Nanobody swaps against a Thermomonosporaceae immunity protein

The target is immunity protein 7 of a polymorphic toxin system from Thermomonosporaceae, or possibly one domain of it. The site is a face of beta strands and adjoining loops, where aromatic and aliphatic side chains lie among charged ones.

Target sequence: MAEWALRAETAAGRSYDAPNEALLLRLLGELGPGNQFLVVDRLDAPNDQHYMQIYRELDGTYTIEYRTGAADQHFETGAADLRQTFTVLTGWATGSPDWREGHDWRQWPVP

Starting nanobody: DVQLQASGGGSVQAGGSLRLSCVASQNLDRFRPMGWYRQVPGSQRERVALIFSRHLEYAGSVEGRFTISRDNAKNSIYLQMNNLKPEDSAVYYCRASASSDYWGQGTQVTVSS

In silico complex, binder last:
């Protein structure tokens, strides 16, 4: 039944196994000065290069990045508020086919 | 199997400088976050400096004096410590995180007045 083999970690150093949507929303809501990022890893993936990370910028906007297997498969977008960020994160976490829609994703340059 | 090798600690008088190095056995682009922590006996490890994606973060007590940096070609992160104070004396540990945490073995920094 556990479709999500996920682990969340925050800048404050707290780690959470198998976070549900309510917890993800709470963790996103707690981002701010002193605790500015959240990383969610897919533990059931073939390697540890499958994750989404979110950074709350000092201006209150969000930077969302995801990686699908390797450093050259790393993508970034901005989000204006918590609701947009939460929709992207939960869509990615549940494998929604449309989770990328509505955002301009930029692929990072080759490392 | 990830190995982190920390080095560069030593003894220095207050006002001096040291540069810590941490060499990873794998490409640094695998990890987020990466950084330096320090610990004095009897206290918890405290975060000193951190690299997360394109962001650098510092503890308030070291901001303006310490600089974290990375060199991907050498699989290394560094901590340049300037204007050292006795309260900076500690064992410094590097950390690199992916789905698991990896820690270096520590390097002692001792600042005498």
């Amino acid at each position: 039944m556990a479709e999500w083999a996920l682990r969340a970690e925050t800048a404050a150093g707290r780690s959470y196994d198998a976070p549900n949507e309510a917890l993800l929303l709470r963790l996103l809501g707690e981002l701010g000065p002193g605790n500015q990022f959240l990383v969610v890893d897919r533990l059931d993936a073939p390697n540890d290069q499958h994750y989404m990370q979110i950074y709350r910028e000092l201006d209150g906007t969000y930077t969302i990045e995801y990686r699908t297997g390797a450093a050259d498969q790393h993508f970034e977008t901005g989000a204006a508020d918590l609701r947009q960020t939460f929709t992207v994160l939960t869509g990615w976490a549940t494998g929604s086919p449309d989770w990328r829609e509505g955002h301009d994703w930029r692929q990072w340059p080759v490392p | 199997d990830v190995q982190l090798q920390a080095s560069g600690g030593g003894s220095v008088q207050a006002g001096g400088s040291l540069r810590l190095s941490c060499v990873a056995s794998q490409n640094l682009d695998r990890f987020r976050p990466m950084g330096w922590y320090r610990q004095v006996p009897g206290s918890q490890r405290e975060r000193v400096a951190l690299i997360f994606s394109r962001h650098l973060e510092y503890a308030g007590s070291v901001e303006g004096r310490f600089t974290i940096s990375r060199d991907n070609a050498k699989n290394s992160i560094y901590l340049q410590m300037n204007n050292l104070k006795p309260e900076d004396s500690a064992v410094y540990y590097c950390r690199a995180s992916a789905s698991s945490d990896y820690w270096g073995q520590g390097t002692q920094v001792t600042v005498s007045s």

Numbering is sequential along each chain and follows no antibody scheme. All structures and effects here come from computation, and none has been measured in an experiment.

At the start, the binder's CDR2 covers target F37, V39, Q53 and Y55, while arginines in the three CDRs pair with target E9, D41, D48 and E76. Each round applies swaps to the parent, the best binder so far, and compares the result with it.

In the first round, D29V/S97R scores far below the parent. Binder D29 in CDR1 had a backbone hydrogen bond to target R67 and lay against A71, while S97 in CDR3 only grazed target E9. The variant cannot be placed reliably on the target, and the two swaps cannot be judged separately.

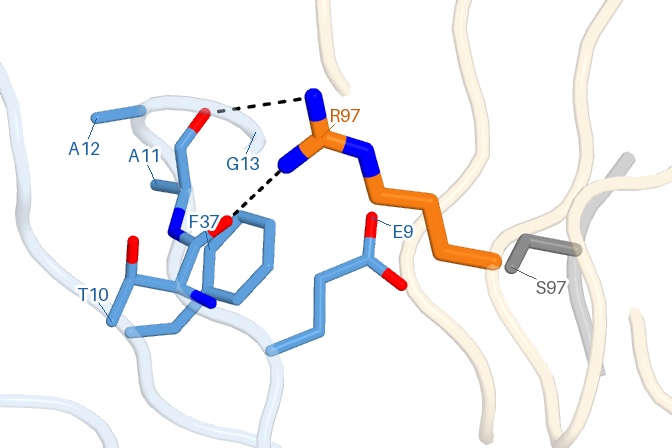
S97R near target E9, A11 and F37, with the old side chain gray, the new one orange and target residues blue. The close-ups each come from a single predicted structure, whose polar contacts are dashed; a bond that most other predictions lack is treated as absent in the text.

R54Y, in CDR2, is predicted to be neutral, and the parent stays. The arginine's salt bridge to target E76 gives way to a hydrogen bond, and the tyrosine rests against E76 and W108. Ring packing may compensate for the lost charge pair.

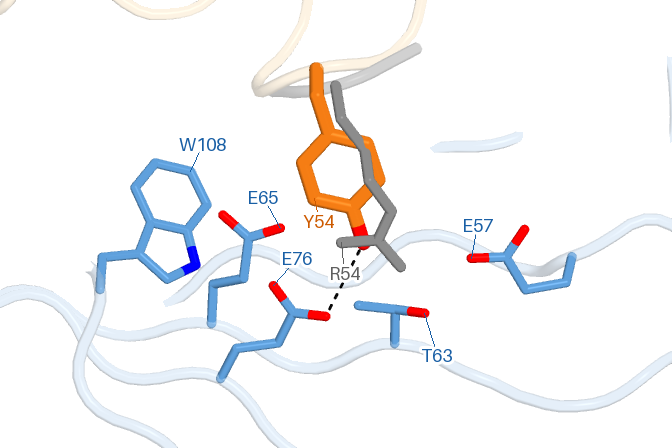
R54Y with target E65, E76 and W108.

With F52W, predicted affinity falls sharply. Binder F52 in CDR2 sits on target F37, V39, Q53 and Y55, at the heart of the site. The tryptophan variant has no dependable pose, perhaps because the larger ring does not fit there.

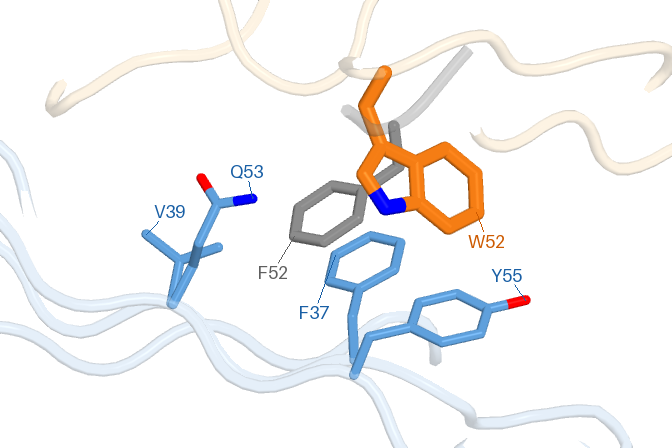
F52W, laid onto the parent's pose, with target F37, V39, Q53 and Y55.

S99R is predicted to bind more tightly and becomes the parent. This CDR3 position keeps its backbone hydrogen bond to target R7. The arginine also lies along target D41, L43 and D48 and hydrogen-bonds to the backbone of R42, A45 and N47. Its length and hydrogen-bond donors probably let it engage a loop that serine cannot reach.

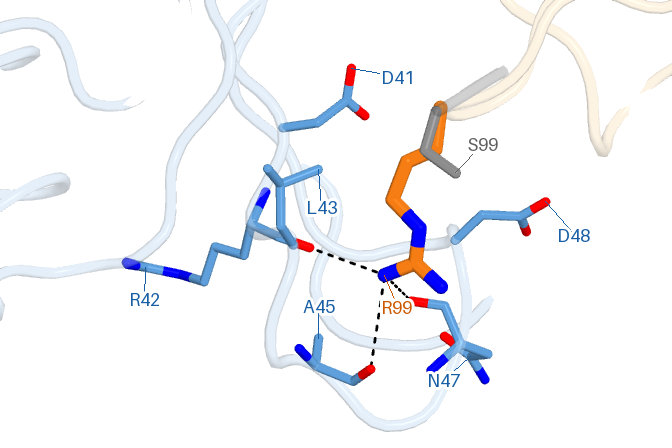
S99R with target D41, R42, L43, A45, N47 and D48.

R54K leaves predicted affinity about the same and is not kept. Lysine preserves the salt bridge to target E76 and leans on W108. Taken with R54Y, this suggests that several long side chains able to donate a hydrogen bond to E76 serve equally well.

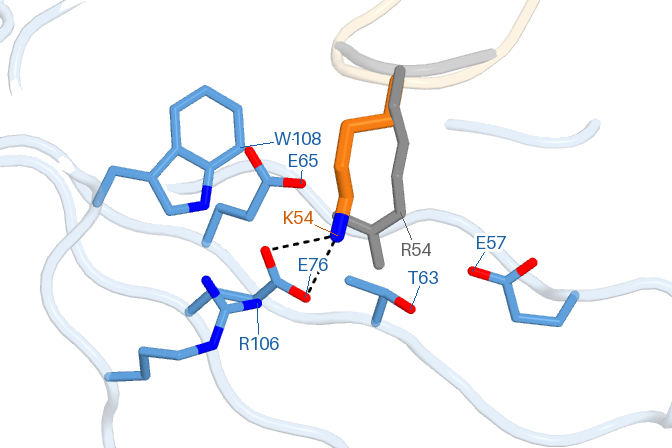
R54K with target E65, E76 and W108.

R30Y/S97T is predicted to be strongly deleterious. Binder R30 in CDR1 had a salt bridge to target D48 and a backbone hydrogen bond to Q49, and neither new residue holds a lasting contact. Nearby, binder D29 trades its backbone bond to target R67 for a salt bridge, and binder R32 and F52 leave target V39. The missing charge pair may matter, but either swap could be responsible.

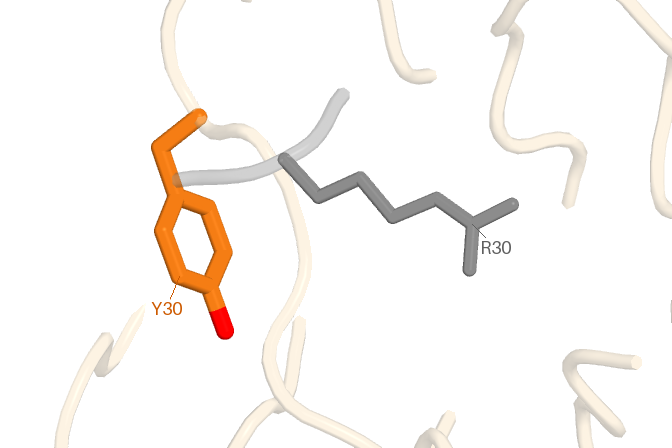
R30Y, with the old binder laid onto the new pose.

D29E scores level with the parent, which is retained. Like aspartate in this parent, glutamate makes a backbone hydrogen bond to target R67 and touches P111. The extra length appears to change little.

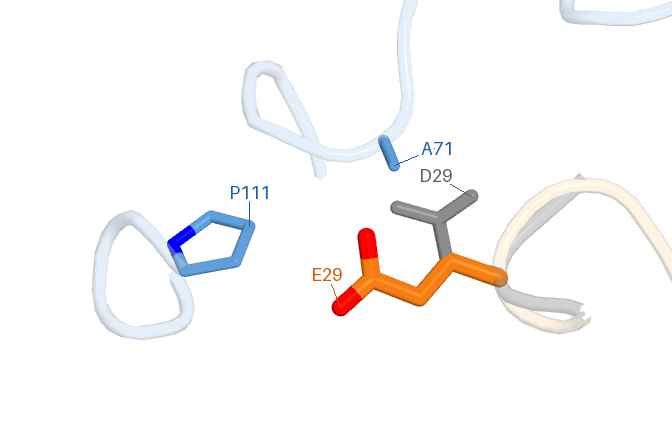
D29E with target A71 and P111.

Predicted affinity decreases steeply with F52G. Glycine removes the ring that covered target F37, V39, Q53 and Y55, and no reliable binding position is found. Since tryptophan also fares poorly, the spot seems to need a side chain of a particular size and shape.

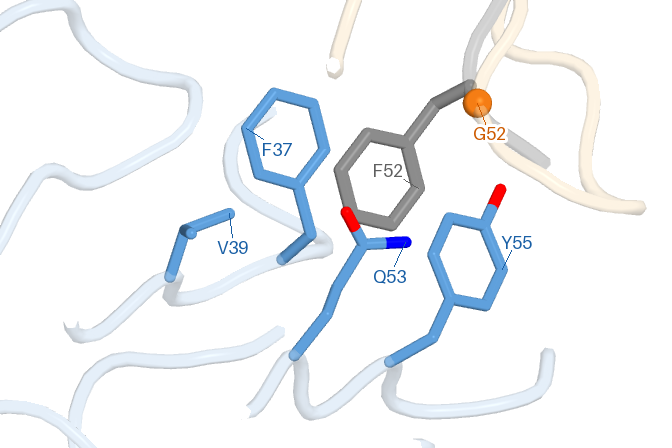
F52G with target F37, V39, Q53 and Y55.

D29F is predicted to bind much more weakly. Phenylalanine keeps neither the bond to target R67 nor the contact with P111. Binder R30 also loses target Q49 and binder R32 leaves V39, although CDR3 gains polar contacts to target E9 and D48. A bulky hydrophobic residue may unsettle CDR1 where either acid is tolerated.

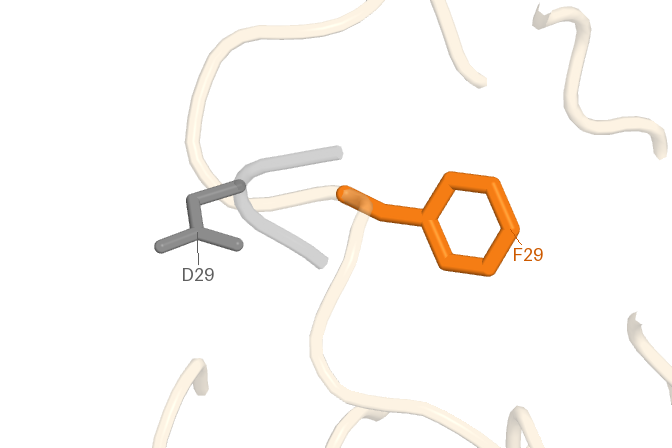
D29F, with the old binder laid onto the new pose.

F52Y scores far below the parent. Tyrosine lies on the same target residues as phenylalanine, F37, V39, Q53 and Y55, while binder R99 exchanges packing on target D41 for N47 and binder R54 gains W108. These small changes do not explain the drop. One possibility is that the hydroxyl is buried without a partner.

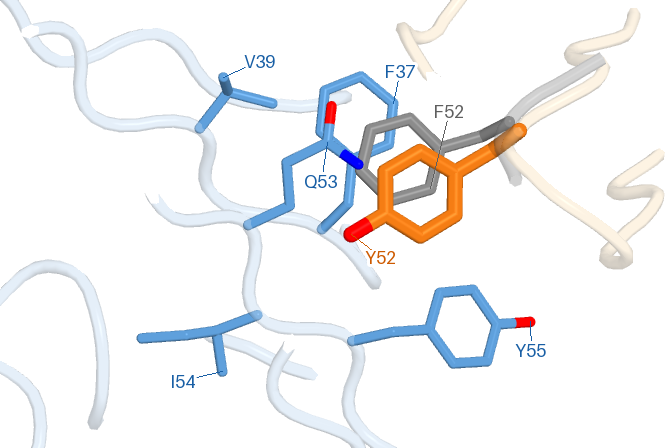
F52Y with target F37, V39, Q53, I54 and Y55.

For S97P, predicted affinity falls a long way. Serine hardly reached target E9, and proline makes no persistent contact. The larger changes are in CDR1: binder D29, R30 and R32 lose their holds on target R67, Q49 and V39, and binder F31 meets target Q53, H74 and W108. Position 97 may therefore help shape the loops, as every variant altered there has fared badly.

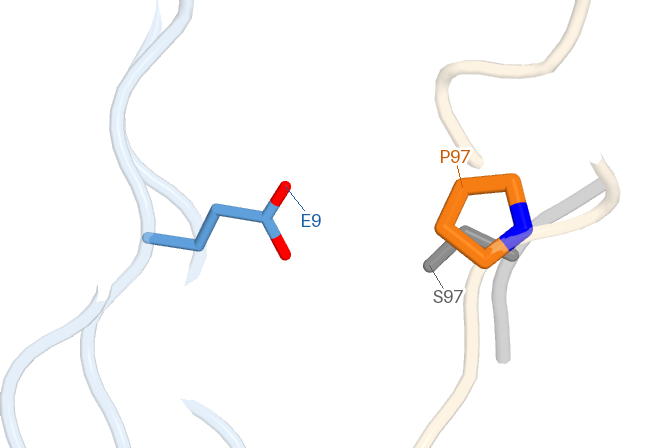
S97P with target E9.

F52S/R95P is predicted to be highly deleterious. It removes both the central ring on target F37 and Y55 and the CDR3 salt bridge from binder R95 to target E9. The complex cannot be modelled with confidence, and the blame cannot be divided between the swaps.

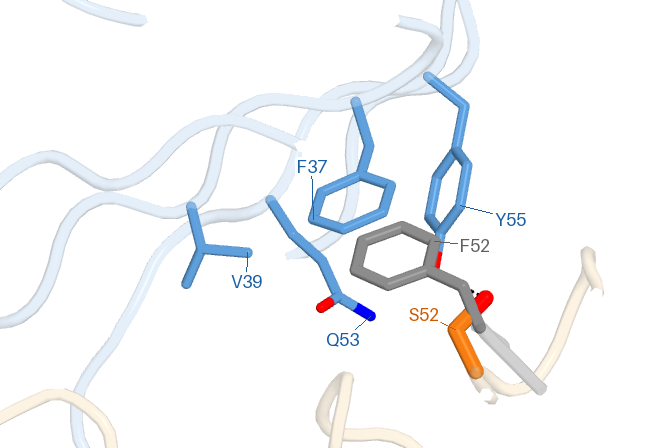
F52S with target F37, V39, Q53 and Y55.

R95I is predicted to bind far more weakly. Isoleucine cannot replace the salt bridge to target E9 and finds no other stable partner. The binder shifts, and its R99 comes off target D41. The charge pair probably anchors CDR3, particularly as the binder's own acidic D101 lies close to target E9.

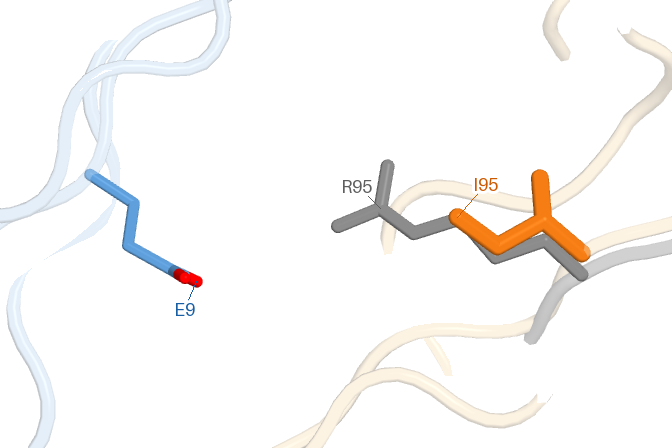
R95I with target E9.

With E57I, predicted affinity increases, and this variant is the new parent. The binder's CDR2 glutamate made a hydrogen bond to target Y55, whereas isoleucine nestles against target Q36, F37 and Y55. Covering the edge of this aromatic patch with a nonpolar side chain seems to be worth more than the hydrogen bond.

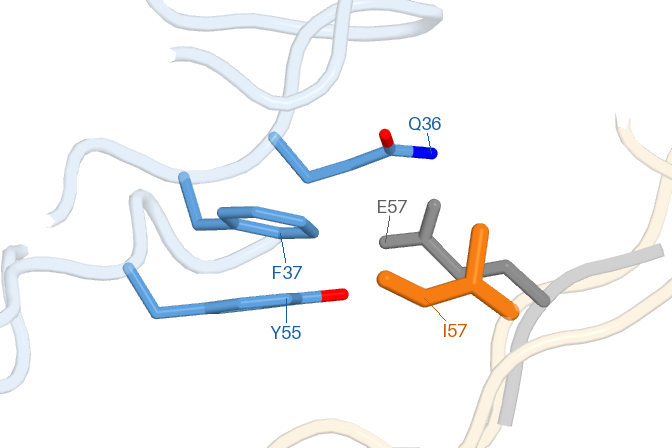
E57I with target Q36, F37 and Y55.

H55Y/I57L is predicted to be neutral and is not carried forward. The new tyrosine in CDR2 keeps the histidine's packing on target Y55 and its hydrogen bond to target E57, adding packing on that glutamate and a bond to target T63. Leucine covers target Q36, F37 and Y55 as isoleucine did. The added contacts bring no net gain, though the swaps could offset each other.

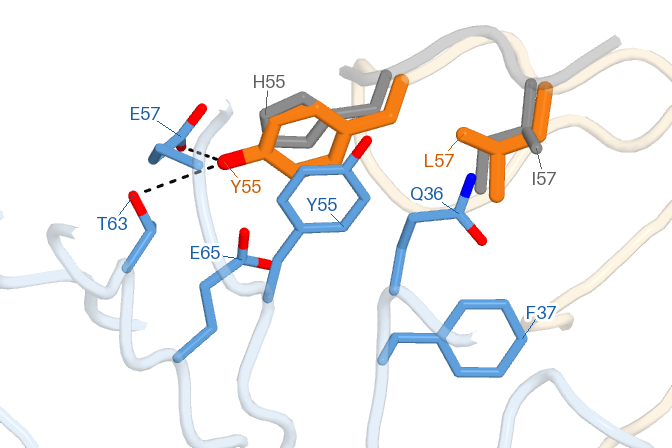
H55Y/I57L with target Q36, F37, Y55, E57 and T63.

R32S scores about the same as the parent, so the CDR1 arginine stays. Its salt bridge to target D41 and packing on Y51 are replaced by a serine hydrogen bond to target Q53. Binder R30 loses its bond to target Q49, and binder R99 gains contact with N47. This salt bridge appears dispensable, possibly because R99 already lies beside D41.

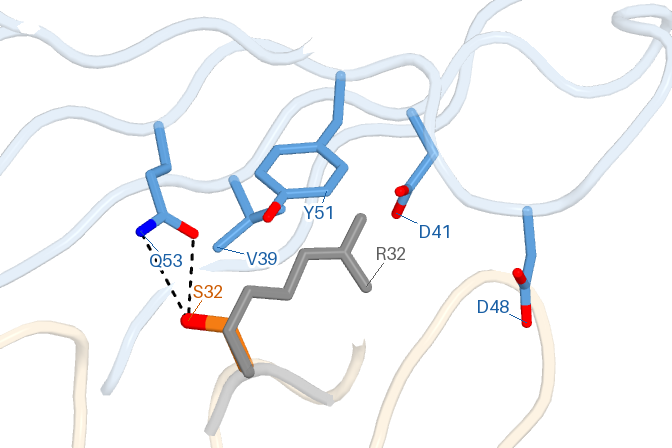
R32S with target D41, Y51 and Q53.

P33F/F52Y scores above the parent and replaces it. In CDR1, proline touched only target F37, while phenylalanine covers both F37 and V39. Binder Y52 leaves V39, stays on target F37, Q53 and Y55, and now hydrogen-bonds to Q53 and the backbone of I54. The new phenylalanine may help seat the tyrosine where its hydroxyl has partners, which would explain the contrast with F52Y alone. However, P33F is never tried alone and the parent has since gained I57, so the gain belongs to the pair in this background.

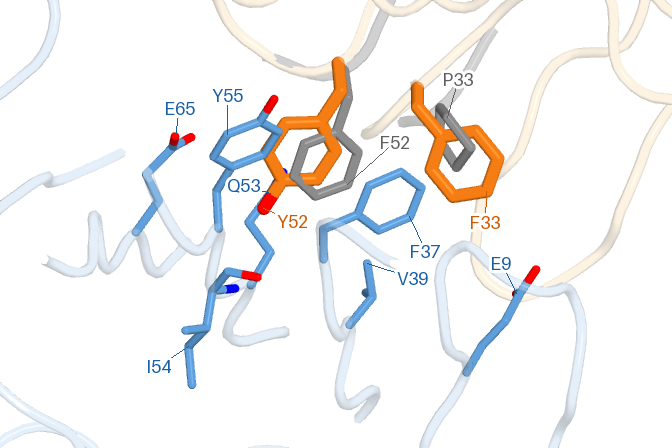
P33F/F52Y with target F37, V39, Q53, I54 and Y55.

The best design overall is P33F/F52Y/E57I/S99R. It scores far above the starting nanobody, and its interface is modelled with confidence.

Final nanobody: DVQLQASGGGSVQAGGSLRLSCVASQNLDRFRFMGWYRQVPGSQRERVALIYSRHLIYAGSVEGRFTISRDNAKNSIYLQMNNLKPEDSAVYYCRASARSDYWGQGTQVTVSS

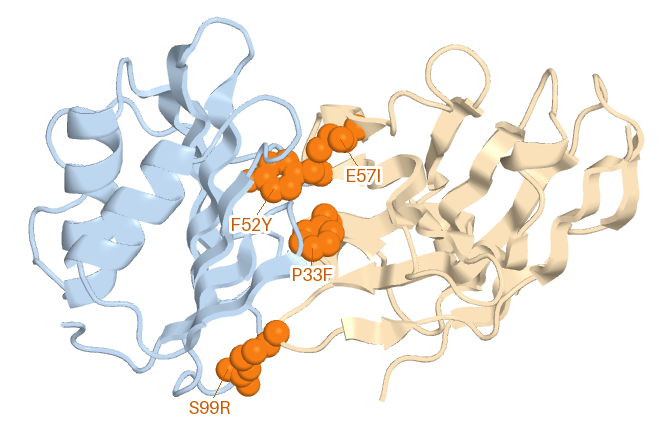
The final complex, with the target pale blue, the binder pale orange and side chains that differ from the start as orange spheres.

The predictions favor close-fitting nonpolar cover for target F37, V39 and Y55, supplied by binder positions 33, 52 and 57. Position 52 is the most demanding: it takes phenylalanine, or tyrosine in the design that also has F33 and I57, while tryptophan and glycine score poorly. Position 57 prefers isoleucine to glutamate, and leucine is tolerated alongside H55Y.

Around that core, the predictions favor arginine at binder position 95 to pair with target E9, and at 99 to reach the target loop from D41 to D48. They also support keeping an acid at binder 29 and, less certainly, arginine at 30 and serine at 97. Binder 54 accepts arginine, lysine or tyrosine opposite target E76, and 32 accepts arginine or serine. The changes to avoid are a bulky hydrophobic residue at 29, proline at 97, loss of the positive charge at 95, and a lone change to the ring at 52.